# Side-chain substitutions in a nanobody against acetylglutamate kinase

The target is acetylglutamate kinase from *Sporosarcina*.

Target sequence: MSKATIELGNLFRRLWSEHVAWTRGTVSGLVFDTPDASFVVARLLQNTRDMGEAIKPYYGVTAAQKYSQLLKEHITLAGDLVEATAEENTEKATDIEKEWFQNGEEIVMFWNSINPYLSLEDFRKMFYEHLSIIKQGTVSLFNKDFKTGIEAFDKMETEALGMADMITKSIVKQFPYKFI

Starting nanobody, numbered sequentially rather than by an antibody scheme: QVQLVESGGGSVQAGGSLRLSCAASGSISSINSMGWFRQAPGKEREGVAALRTEDGRTYYANSVKGRFTVSLDNAKNTVYLQMNSLKPEDTALYYCAASTLPFRDLLSRKFYQYWGQGTQVTVSA

Every structure and every change in binding described here is predicted, not measured.

## Step 1: Positions 32 and 105

In silico, N to Y at position 32 with D to S at position 105 should raise affinity. In the binder's CDR3 loop, D105 pairs with target K92 but lies near the like-charged E87. S105 instead hydrogen-bonds to target D80 through both side chain and backbone. A neutral, polar residue plausibly suits this acidic patch, while position 32 in CDR1 makes no stable contact, but the two effects are not separated. Both substitutions enter the current lead.

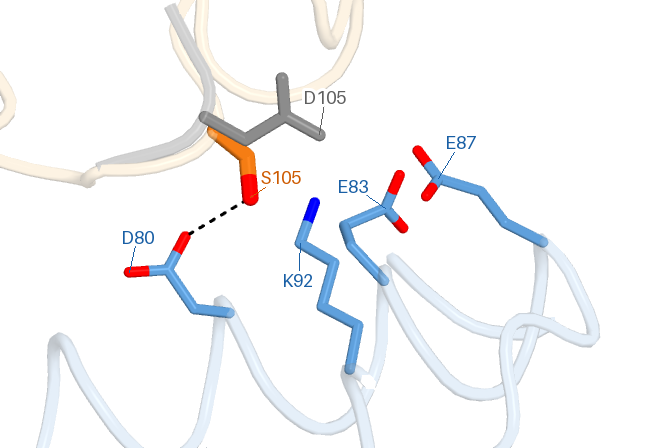
D to S at position 105, with the old side chain gray, the new one orange, and target D80, E83, E87 and K92 blue. Dashes in these pictures mark polar contacts in a single prediction; some don't hold up in repeat predictions, and the text doesn't count them.

## Step 2: Positions 101 and 113

The sequence containing L to V at position 101 and Q to R at position 113 is predicted to bind more loosely than the current lead. The shorter valine no longer reaches target A42, and arginine keeps target F39 but loses S38. New contacts from binder Y32 and E54 apparently fail to offset the thinner CDR3 packing. Neither substitution is kept.

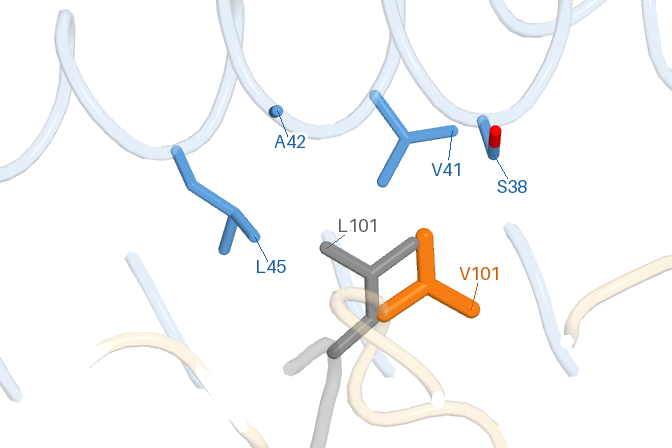
L to V at position 101, beside target S38, V41, A42 and L45.

## Step 3: Positions 101 and 104

For the modelled complex, L to A at position 101 with R to Y at position 104 is a strongly affinity-reducing change. No reliable binding pose emerges. In the current lead, which stands, L101 rests against target S38, V41 and A42, and R104 forms a salt bridge with target E99. Alanine probably sacrifices packing, and tyrosine lacks the charge.

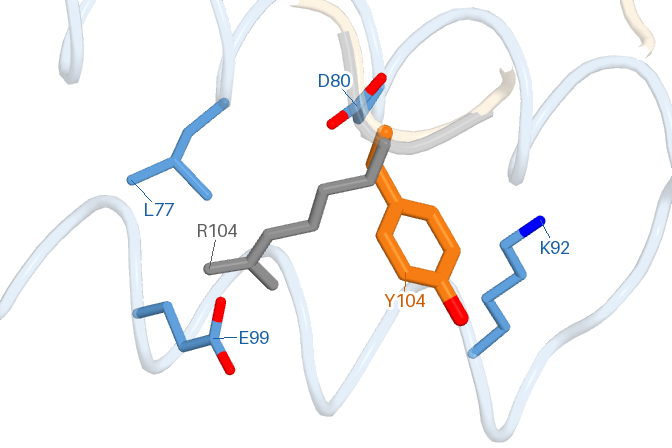
R to Y at position 104, with target L77, D80, K92 and E99.

## Step 4: Position 101

The variant with I in place of L at position 101 is expected to bind far worse. Like valine, isoleucine misses target A42. Binder S105 and S108 also lose their hydrogen bonds to target D80 and E83, suggesting that branching next to the backbone shifts the loop. Leucine stays.

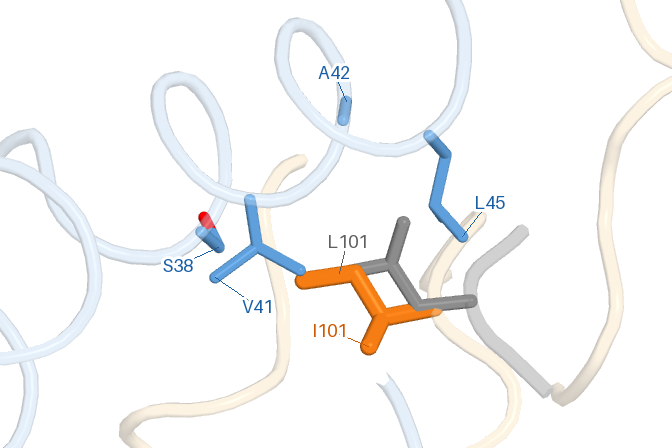
L to I at position 101, beside target S38, V41, A42 and L45.

## Step 5: Positions 110 and 111

In silico, K to F at position 110 with F to E at position 111 should sharply lower affinity. The variant cannot be placed with confidence. Phenylalanine cannot reproduce the salt bridge from K110 to target E83, and glutamate would put a negative charge where F111 lies against target L30, G79 and the acidic E83. The current lead is unchanged.

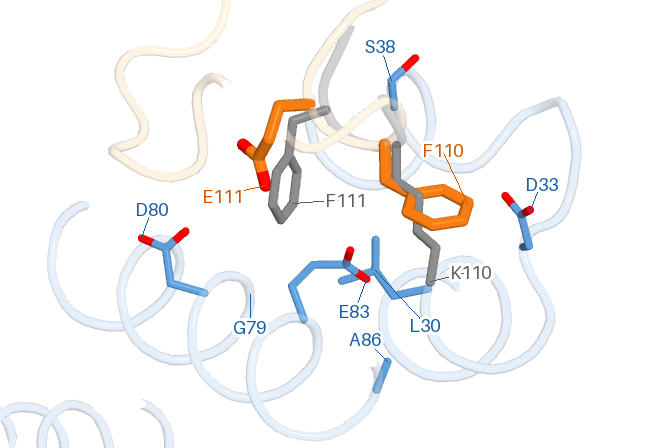
K to F at position 110 and F to E at position 111, overlaid on the earlier pose near target L30, D33, G79 and E83.

## Step 6: Position 109

The sequence containing R to H at position 109 is predicted to bind more tightly. Arginine's salt bridge with D33, in a target loop, gives way to a hydrogen bond and packing against the same residue. Binder S108 also gains packing against target E83. The compact ring's fit seems to be worth more here than a full charge. H109 joins the current lead.

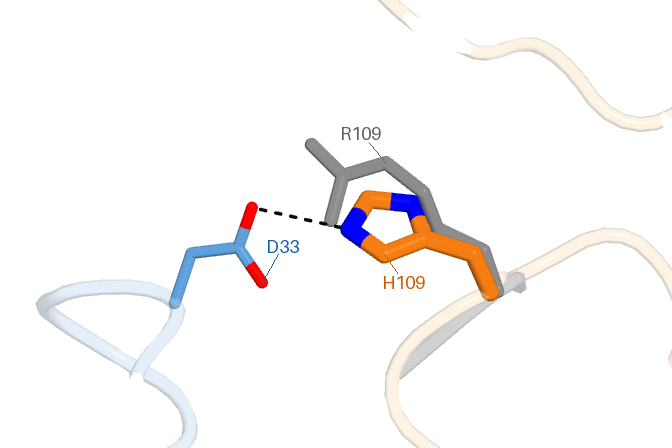
R to H at position 109, beside target D33.

## Step 7: Positions 103 and 114

For the modelled complex, F to Y at position 103 with Y to L at position 114 greatly reduces affinity. Y103 retains phenylalanine's contacts with target V41, T76, G79 and D80, while position 114 loses only a glancing contact with target F39. Burying the new hydroxyl may be costly, but the contacts do not explain so large a drop. Both substitutions are discarded.

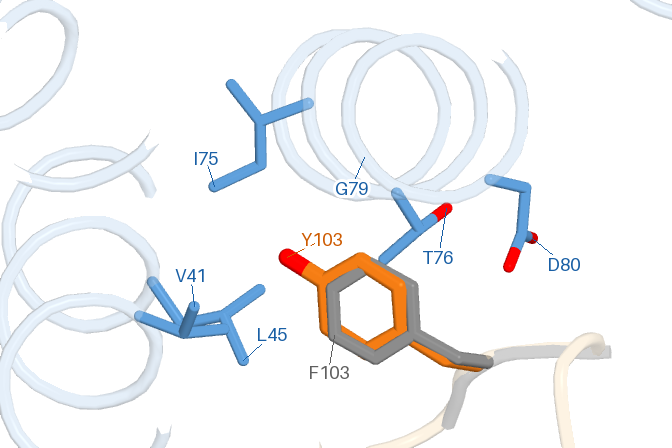
F to Y at position 103, among target V41, T76, G79 and D80.

## Step 8: Positions 110 and 111

The variant with K to R at position 110 and F to N at position 111 is expected to bind much worse. Its pose is uncertain. Keeping the positive charge is evidently insufficient: asparagine may forfeit the aromatic packing against target L30, or arginine may fit lysine's site poorly. The current lead stands.

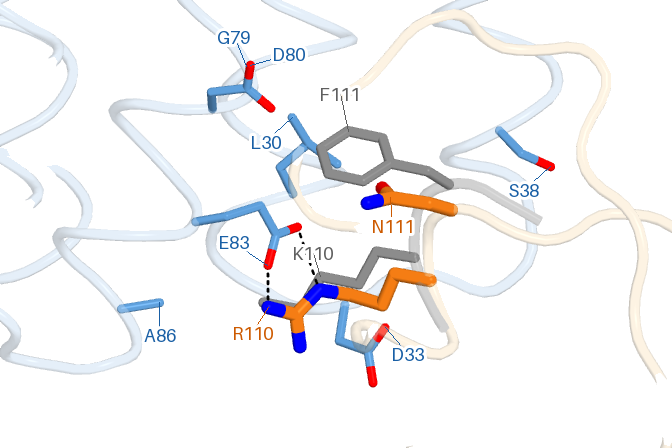
K to R at position 110 and F to N at position 111, near target L30, D33, G79 and E83.

## Step 9: Position 104

In silico, R to S at position 104 should lower affinity. Serine keeps the backbone hydrogen bond to target D80 and adds one from its side chain, but loses both the packing against D80 and the salt bridge to target E99. Arginine's reach and charge appear more valuable, and it stays.

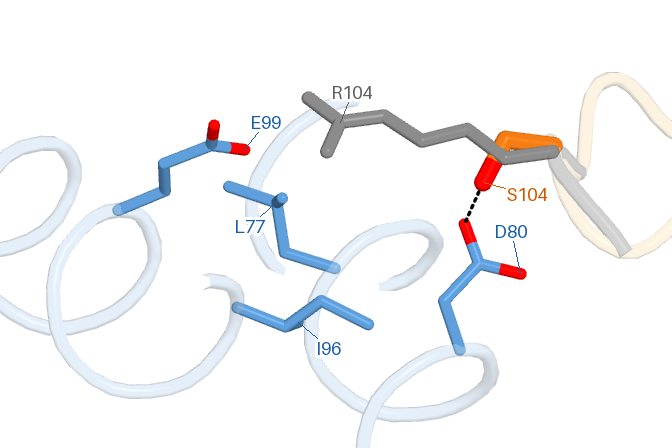
R to S at position 104, with target L77, D80, I96 and E99.

## Step 10: Position 110

The sequence containing K to H at position 110 is predicted to bind more loosely. Histidine still lies against target L30, D33 and E83, and hydrogen-bonds to both acids. It lacks lysine's salt bridge to E83 and hydrogen bond to the L30 backbone, which probably matter more. The current lead retains lysine.

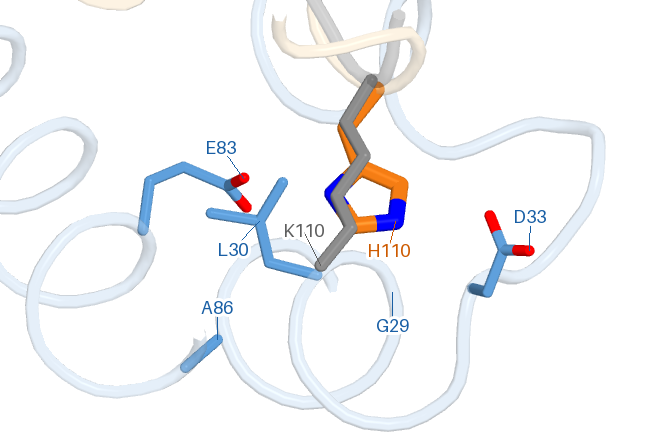
K to H at position 110, near target L30, D33 and E83.

## Step 11: Positions 104 and 110

For the modelled complex, R to K at position 104 with K to P at position 110 is strongly affinity-reducing. K104 preserves the salt bridge to target E99, though not the packing against D80. P110 only grazes the target, and binder S108 loses its hydrogen bond to target E83. Proline is the likelier cause, although it is not tested alone. Neither is kept.

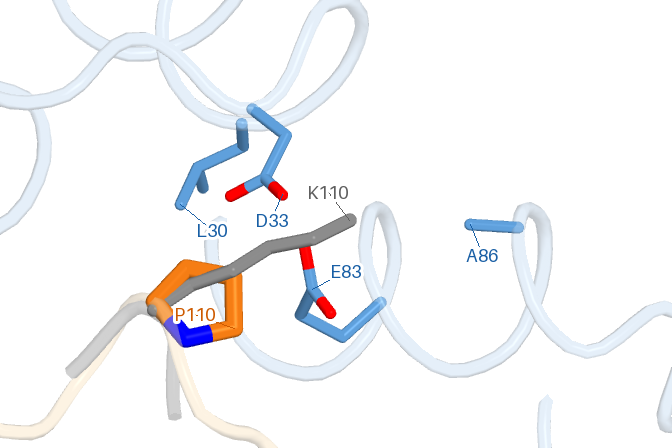
K to P at position 110, near target L30, D33, E83 and A86.

## Step 12: Positions 111 and 112

The variant with F to S at position 111 and Y to N at position 112 is expected to bind far worse. No dependable pose is found. Serine is probably too small to cover target L30, G79 and E83 as F111 does. Y112 bonds to target S38 through its backbone, so any role for its ring may be indirect. Both aromatics remain.

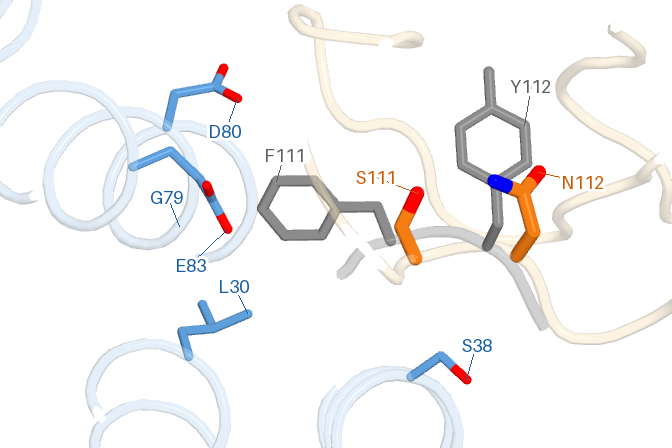
F to S at position 111 and Y to N at position 112, with target L30, S38, G79 and E83.

## Step 13: Positions 53 and 103

In silico, T to V at position 53 with F to V at position 103 should raise affinity. Position 53, in CDR2, has no lasting target contact before or after. V103 keeps target T76 but gives up V41, G79 and D80, so the contacts do not explain the gain. A smaller side chain might let the loop settle more comfortably, but either substitution could be responsible. Both enter the current lead.

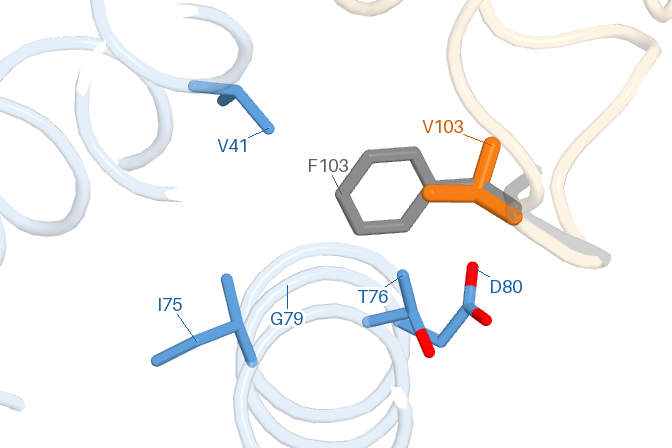
F to V at position 103, among target V41, T76, G79 and D80.

## Step 14: Positions 104 and 112

The sequence containing R to Y at position 104 and Y to W at position 112 is predicted to bind much more loosely. As in step 3, a variant bearing Y104 has no trustworthy pose. Losing the charge pair with target E99 is a plausible shared cause, and tryptophan's bulk may contribute. The current lead holds.

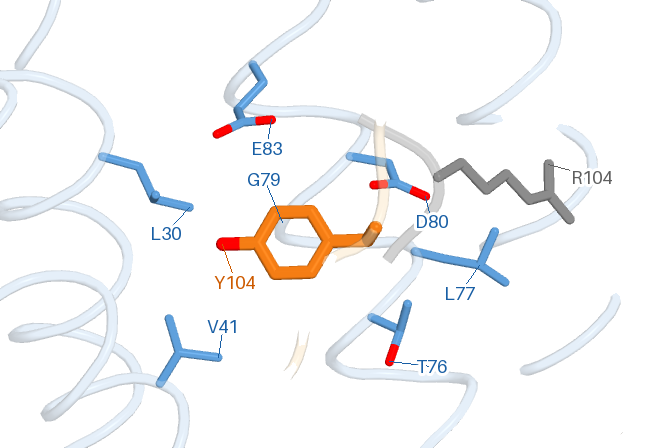
R to Y at position 104, with target T76, L77, D80 and E83.

## Step 15: Positions 102 and 112

For the modelled complex, P to R at position 102 with Y to F at position 112 brings a large loss of affinity. The binding geometry is unresolved. P102 normally sits against target K72 and T76, so arginine could loosen the loop and bring like charges together. Removing the Y112 hydroxyl may also matter. Neither substitution is carried forward.

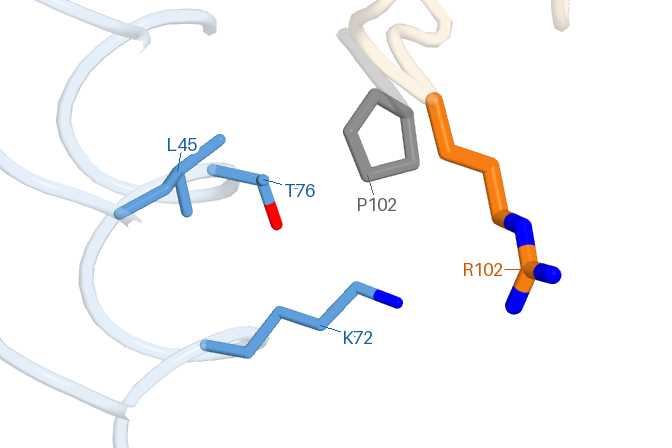
P to R at position 102, overlaid on the earlier pose beside target L45, K72 and T76.

## Step 16: Positions 108 and 114

The variant with S to H at position 108 and Y to I at position 114 is expected to bind much worse. With no reliable pose, only the old contacts offer clues. Histidine may crowd the site where S108 hydrogen-bonds to target E83, and isoleucine removes the ring that meets target F39. Both are discarded.

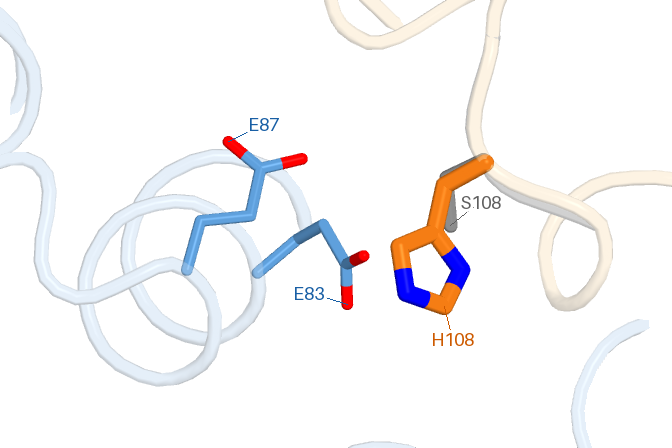
S to H at position 108, overlaid on the earlier pose near target E83 and E87.

## The resulting design

The best design is the lead from step 13, predicted to bind far better than the starting nanobody, with a confidently modelled interface. It carries Y32, V53, V103, S105 and H109.

Final sequence: QVQLVESGGGSVQAGGSLRLSCAASGSISSIYSMGWFRQAPGKEREGVAALRVEDGRTYYANSVKGRFTVSLDNAKNTVYLQMNSLKPEDTALYYCAASTLPVRSLLSHKFYQYWGQGTQVTVSA

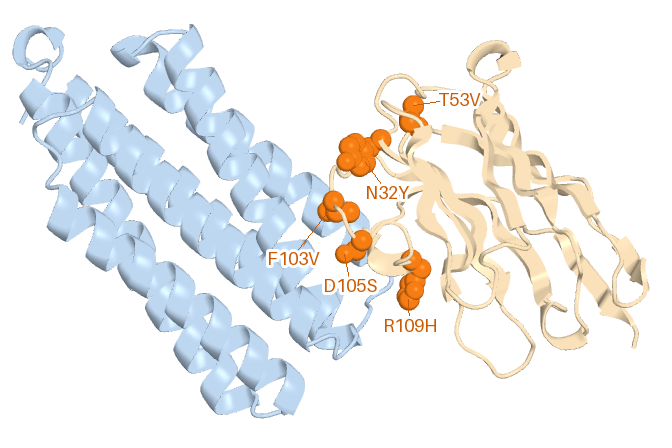
The final complex, with the target pale blue, the binder pale orange, and side chains that differ from the start as orange spheres.

## What this target wants from a binder

The predictions favor a CDR3 that combines hydrophobic packing with partners for the acids on a largely helical target surface. They prefer long, positive side chains at two binder sites: R104 for target E99, and K110 for target E83 and the L30 backbone. Between these, they favor compact hydrogen-bonding residues, with S105, S108 and H109 meeting target D80, E83 and D33, respectively.

For packing, the predictions favor leucine at position 101, reaching target A42. Paired substitutions give less direct support for binder P102 against target K72 and T76, a small hydrophobic V103 against T76, F111 against L30, and tyrosines 112 and 114 beside S38 and F39.

They disfavor beta-branched residues at position 101, loss of positive charge at 104 or 110 and, less certainly, an acid at 105 or a polar residue at 111.